User: The target is an IS200-family transposase protein from Clostridia.

Target sequence: MNTYKSTRHAKFLINYHFVWIPKYRKDFLKDPEVKKTVEETIQELSKAYKFDILALEIMPDHIHLFISALPRHSPSELINVIKGATGRKIGQNFPQYKQKDSVWTRAYFVATAGNVSADTIKRYIESQWKVEKDG

Starting minibinder sequence: MPESIRALVEYAKRVADKLGLRAEFQADEDEDDDEVVELEFKSDPGGIRVTFNLDDDEDPDDLRIFLRKILRTVLFYIKAAKREQ

The predicted pose of the binder on its target:
Amino acid sequence: MNTYKSTRHAKFLINYHFVWIPKYRKDFLKDPEVKKTVEETIQELSKAYKFDILALEIMPDHIHLFISALPRHSPSELINVIKGATGRKIGQNFPQYKQKDSVWTRAYFVATAGNVSADTIKRYIESQWKVEKDG
Amino acid sequence: MPESIRALVEYAKRVADKLGLRAEFQADEDEDDDEVVELEFKSDPGGIRVTFNLDDDEDPDDLRIFLRKILRTVLFYIKAAKREQ
């Protein structure tokens, strides 16, 4: 008997807020063409992994990514795929930034926040741009 | 657990307590042997869960910068949880 009952987790998307940084404090994210490559790669992954990009802000020294995804995909699975794909594409398109190891740190931040609205989180992420503009 | 992570966790707990939120901390390995630190800020109802994946051979300067970037985000979530009550 299939006892697959509708539950809030089975029917709801989960919002994830990821933050990660370049390895060795490299500054390749300052390059507008690298930013474009990262954006395009994450957009391609959103189709393959069926997640929605709610906000993406690429700062000179870190990335904020806010997505809505099915509960089936673990946050570690999603971020590993995102780092892997973006890192490979950076090495392909920009040989001057290519590294033997990943261009990203292994460390990453993820938050899920059931009682903070997606709009509140999106506005916070977008405000990071204003801080970087002043620095 | 790296000392800088312990300091961040202790600071986050202190801020949460000041705001009337209960922070729960857990450090463990996940199913992939990744070192994971979880902070959960409980409110009634619901809460906010913040997770760090750590690598014990990470460059210490990378880790320091990373922790500074996420501290602002952790503080945002702690404060946002309070406002939502």

All structures and outcomes here are computed predictions, with nothing measured in an assay.

The first candidate is F52V, in the binder's third strand. What happens?

Model: F52V leaves predicted affinity about the same. Binder F52 rests against target F109, whereas valine only grazes target Y108 and F109, so the ring appears dispensable. The starting sequence remains the working design.

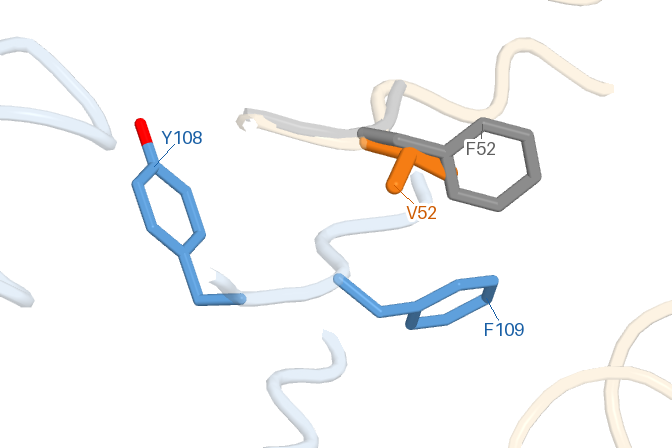
F52V beside target Y108 and F109, with the old side chain gray, the new one orange and target residues blue. These views use one predicted model apiece and draw its polar contacts as dashes; a bond that most other predictions lack is treated as absent in the text.

User: What about K69L, in the second helix?

Model: K69L scores level with the working design and is not kept. Leucine gives up a salt bridge to target D61, still meets target H62 and adds target V19. The new nonpolar contact may offset the lost charge pair.

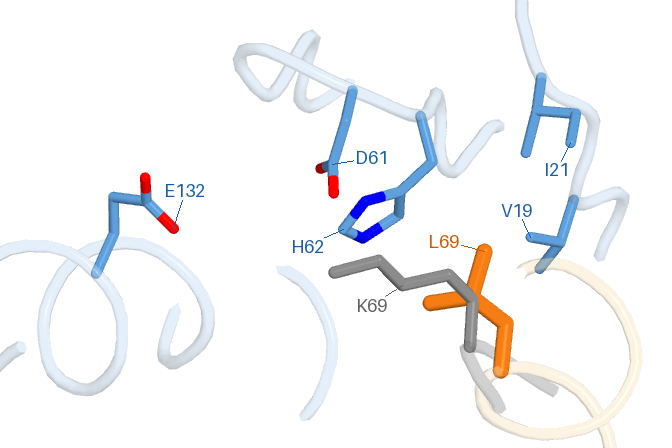
K69L with target V19, D61 and H62.

User: And F52M/I70V/T73E, spanning that strand and helix?

Model: The modelled interaction is essentially unchanged, so none is adopted. Binder M52 loses target F109, and V70 keeps F109 but loses target V19. Binder E73 reaches V19 while still hydrogen bonding to target Y124, perhaps covering for its shortened neighbor.

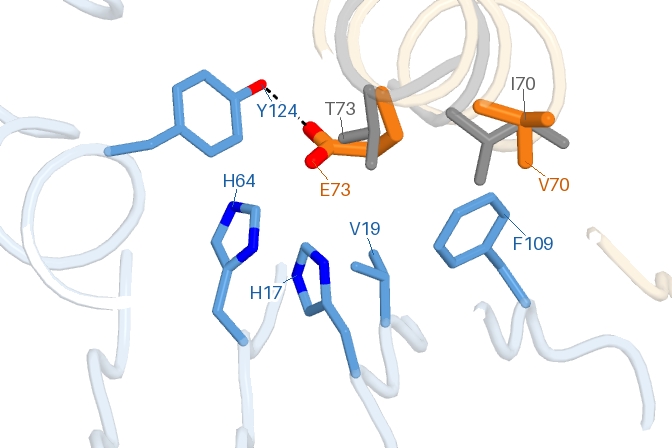
T73E and I70V with target V19, F109 and Y124.

User: How does I48M/D62N/Y77A fare, in the same strand and helix?

Model: It is predicted to weaken binding. Neutral N62 loses the salt bridge to target R25. Alanine at 77 removes a ring that hydrogen bonds to target H17 and lies against F109, A111, A113 and I121. Binder M48 shifts toward target F109 and A111, and backbone bonds between the binder's third strand and the target disappear. Any of these could contribute.

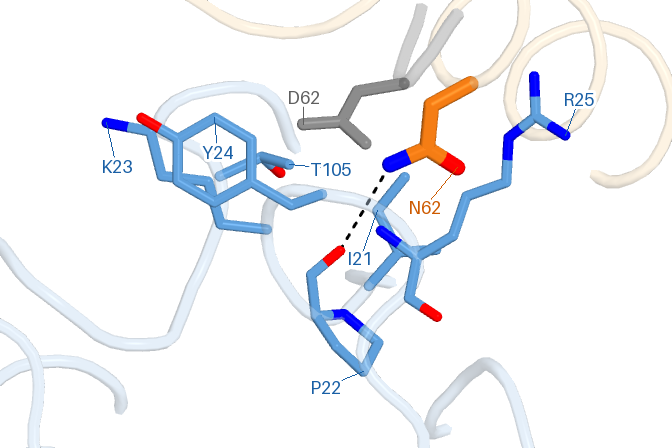
D62N with target P22, Y24 and R25.

User: What does R49K/T51V in the strand do together with D62R?

Model: Predicted affinity decreases. D62R puts a positive charge beside target R25, ending the salt bridge. The strand pairing also slips by two residues: binder position 49 bonds to target V110 instead of T112, and 51 to target Y108 instead of V110. Both the charge and the slip are plausible causes.

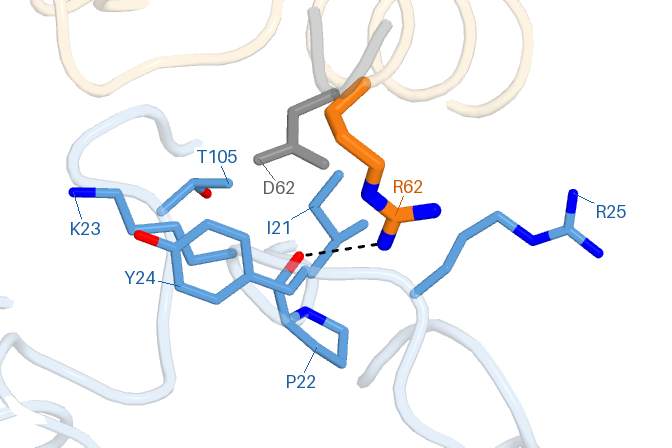
D62R with target P22, Y24 and R25.

User: Next is V50I/T51K/F66L, again across strand and helix.

Model: This candidate scores about the same and is set aside. Binder I50 still meets target F109, and K51 keeps the backbone bond to target V110, which needs no particular side chain. Binder L66 holds target I21 and A107 but loses Y108 and F109, with no net cost in this combination.

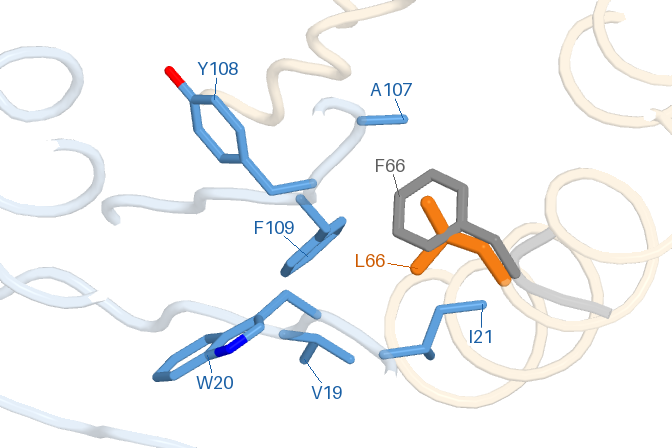
F66L with target I21, A107, Y108 and F109.

User: And V50I alone?

Model: V50I makes no appreciable difference to predicted binding. Both branched, nonpolar side chains sit against target F109, and the extra carbon finds no new partner. The working design is still the starting sequence.

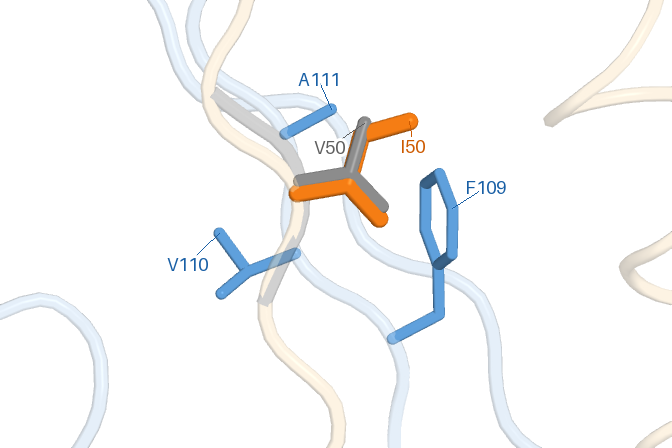
V50I with target F109, V110 and A111.

User: What about D34Y/D61Y/D62Y, in the second strand and second helix?

Model: Predicted affinity holds steady, and the mutations are not kept. Binder Y34 trades a salt bridge with target R106 for a hydrogen bond and packing, while Y61 only brushes target R25. Binder Y62 loses its salt bridge but lies against target I21, P22 and R25. Aromatic surface may be compensating for the missing charges.

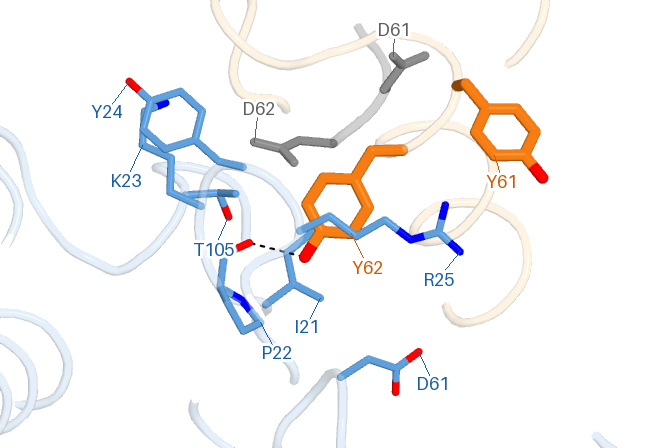
Binder D62Y and D61Y with target I21, P22 and R25.

User: How about E58D/F66D/E84A, changing two loop positions and the helix?

Model: This is expected to be a weaker binder. Binder D58 preserves the hydrogen bonds to the backbone of target R106 and A107, but A84 largely withdraws from target N115 and V116. Binder D66 gains a hydrogen bond to target T105 while losing A107, Y108 and F109. A charge in that mostly nonpolar patch is a likely cost, though it is not tested alone.

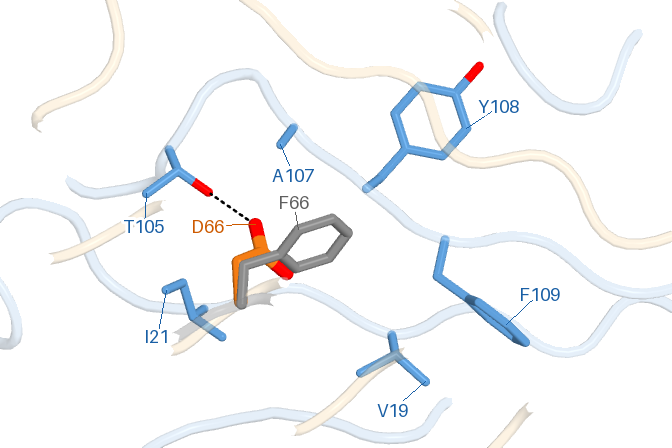
F66D with target I21, T105, A107 and F109.

User: What does F76W do, farther along the helix?

Model: F76W scores on a par with the working design, which stays as it is. Tryptophan covers target T120, I121 and Y124 just as phenylalanine does, suggesting room for a larger ring but no reward for it.

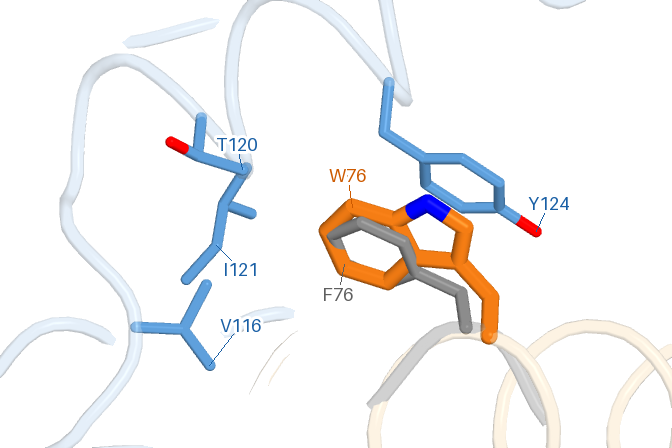
F76W with target T120, I121 and Y124.

User: And F66Y?

Model: Predicted binding stays much the same, so F66 remains. Tyrosine adds a hydrogen bond to the backbone of target Y108 but loses target I21 and F109. The polar gain and the nonpolar loss may cancel.

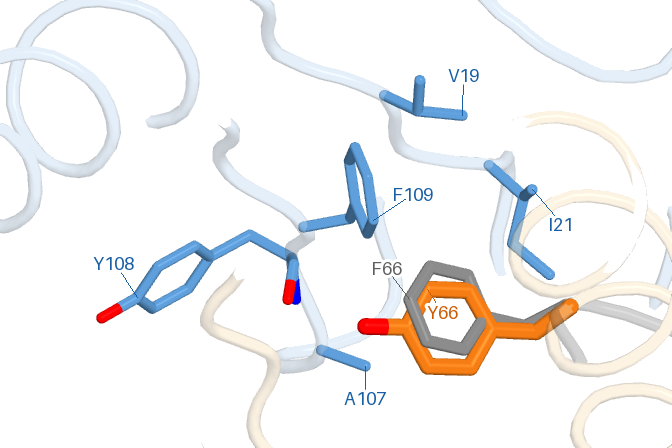
F66Y with target I21, A107, Y108 and F109.

User: What happens with V50I/N53Y/E58D, in the third strand and the loop after it?

Model: Predicted affinity increases, and this becomes the working design. Binder Y53 keeps its backbone pairing with target Y108, and both Y53 and D58 gain packing against target R106. Binder G47 also pairs with target G114, though that bond appears in neutral candidates too. Since V50I alone is neutral, N53Y, E58D or the combination probably accounts for the gain.

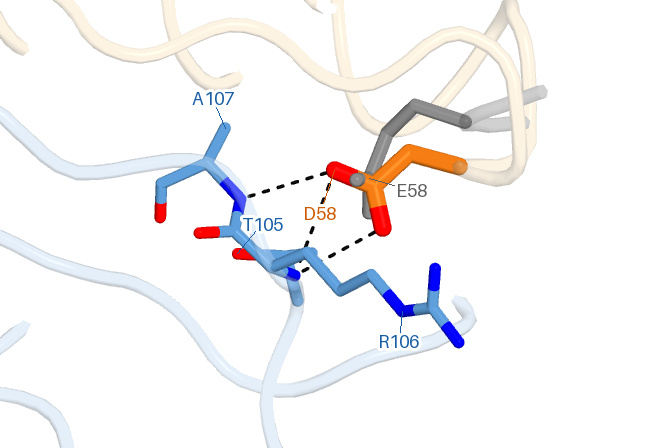
E58D with target T105, R106 and A107.

User: What does F66L do by itself on this background?

Model: With F66L the modelled interaction gets weaker. Leucine retains target I21, A107 and Y108 but no longer reaches F109, and binder S43 and I48 lose contacts farther away. Losing the contact between aromatic rings may matter here. The same mutation is tolerated in V50I/T51K/F66L, however, so its cost seems to depend on the surrounding sequence.

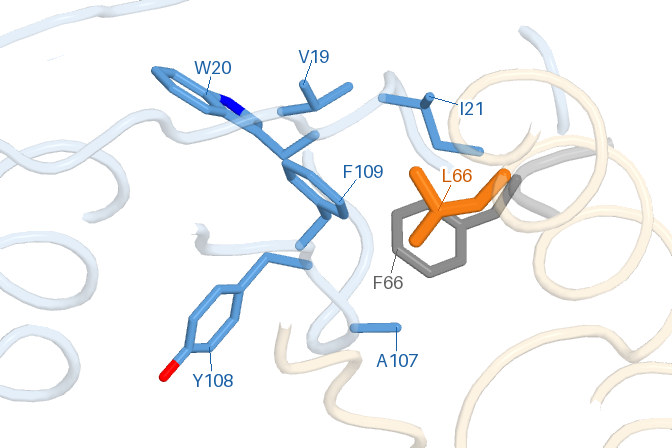
F66L with target I21, A107, Y108 and F109.

User: And D34M, in the second strand?

Model: D34M is predicted to strengthen binding and joins the working design. Binder D34 forms a salt bridge with target R106 in the starting design, but has no stable contact after V50I/N53Y/E58D. Methionine settles against R106, plausibly because its flexible, nonpolar side chain suits the hydrocarbon part of arginine.

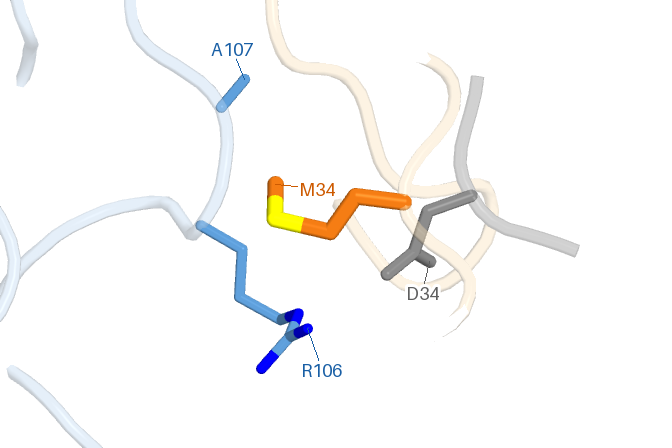
D34M with target R106 and A107.

User: How does Y53A/F66G/Y77F fare?

Model: It scores far below the working design. Binder A53 keeps the backbone bond to target Y108, but G66 has no side chain to fill the patch around target I21 and F109, and glycine tends to destabilize helices. Binder F77 lacks the hydroxyl that bonds to target H17 and moves toward V116 and the target's own F66. The helix appears to sit differently, and no single mutation can be blamed.

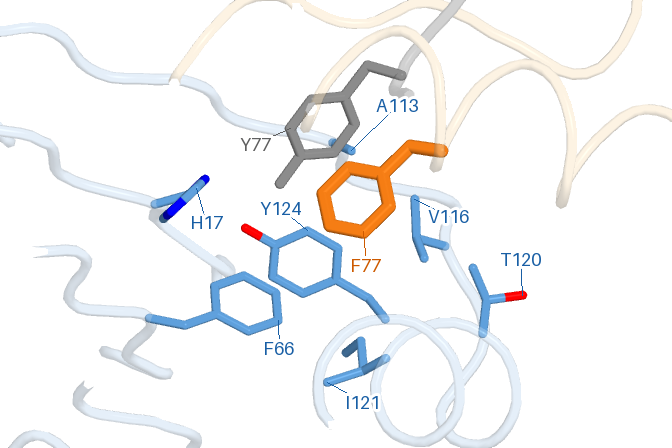
Y77F with target H17, F66, V116 and I121.

User: What about F76M?

Model: F76M lowers predicted affinity. Methionine keeps target Y124 but lets go of T120 and I121. Given that tryptophan is tolerated, this position seems to need a broad ring to span that face of the target helix.

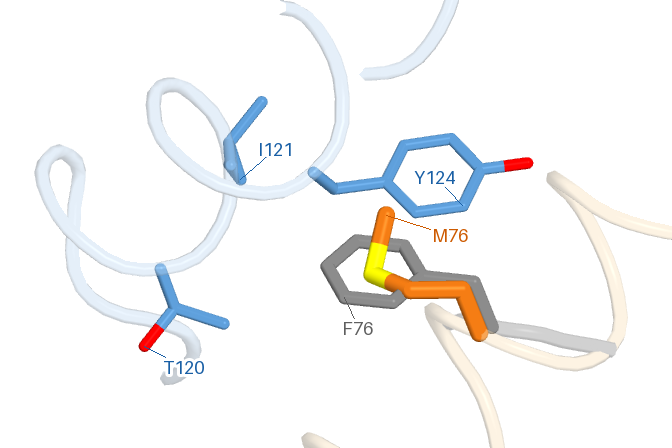
F76M with target T120, I121 and Y124.

User: And I50F/T51I/I65D, in the third strand and second helix?

Model: The modelled interaction gets much weaker. Binder F50 and I51 add packing with target A111 and V110, respectively, but binder Y77 loses target F109, possibly crowded out by the new ring. Binder D65 still touches target R25, yet brings a negative charge close to target D61. Repulsion, crowding or both could explain the drop.

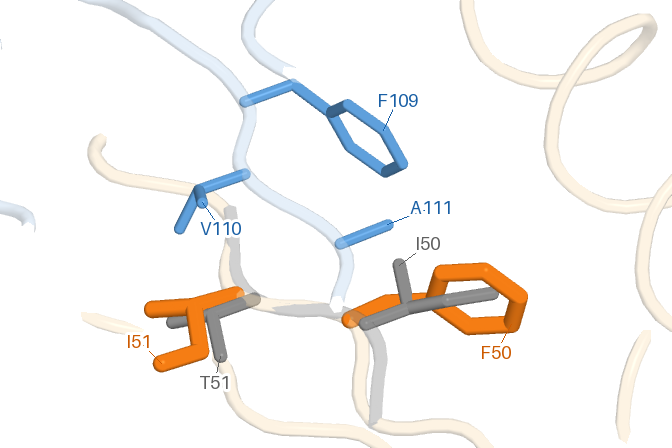
I50F and T51I with target F109, V110 and A111.

User: What does I48V/F52V/K79E do, in that same strand and helix?

Model: It is expected to be a stronger binder, and all three mutations are kept. The contacts do not explain why. Binder V48 retains target A113 but loses V116, V52 only skims target Y108 and F109, and position 79 has no lasting target contact before or after. F52V alone is neutral on the starting sequence, and the other two are not tested separately.

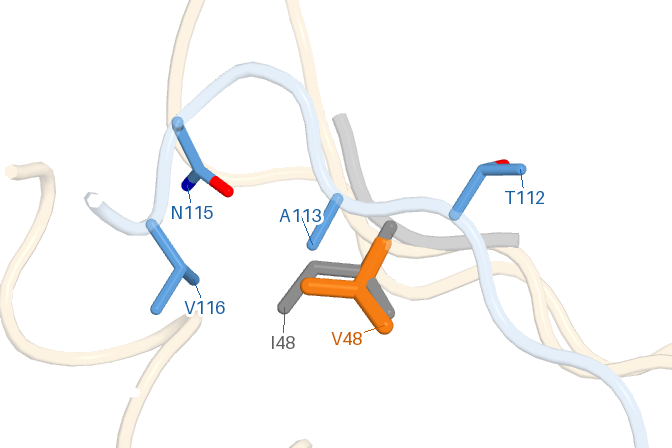
I48V with target A113 and V116.

User: Which design is best overall, and what does this target want from a binder?

Model: The best carries D34M/I48V/V50I/F52V/N53Y/E58D/K79E. It scores far above the starting design, and its interface is predicted with confidence.

Final sequence: MPESIRALVEYAKRVADKLGLRAEFQADEDEDDMEVVELEFKSDPGGVRITVYLDDDDDPDDLRIFLRKILRTVLFYIEAAKREQ

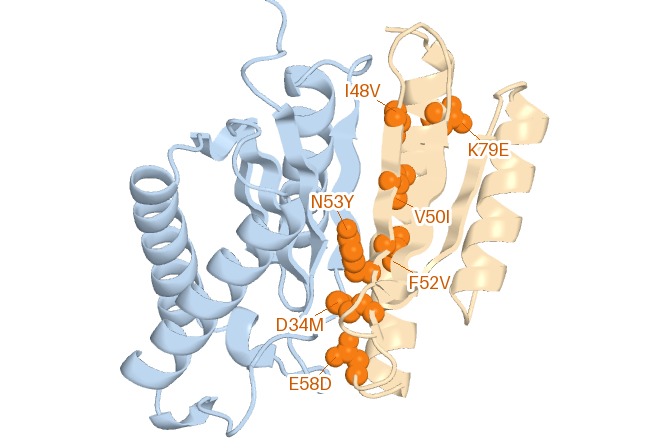
The whole final complex, with the target pale blue, the binder pale orange and side chains that differ from the start as orange spheres.

The predictions favor a binder that pairs its backbone with the target's, through binder G47, R49, T51 and Y53 opposite target G114, T112, V110 and Y108. Modest branched, nonpolar side chains suit binder positions 48 and 50, and 52 needs no ring.

On the binder's second helix, they favor aromatics: phenylalanine at 66 against target I21 and F109, phenylalanine or tryptophan at 76 across target T120, I121 and Y124, and tyrosine at 77 reaching target H17. Binder I70 and T73 fill in around target F109.

Two target arginines complete the modelled site. R25 pairs with binder D59 and D62, although tyrosine at 62 is tolerated in one combination. R106 is best served by a mix of acids at binder 55 and 58 and methionine packing from 34.

The predictions disfavor methionine at binder 76 and, in the later background, leucine at 66. With less certainty, because these come in combinations, they also argue against aspartate or glycine at 66, replacing Y77 with alanine or phenylalanine, asparagine or arginine at 62, a bulky ring at 50, and an acid at 65 beside target D61.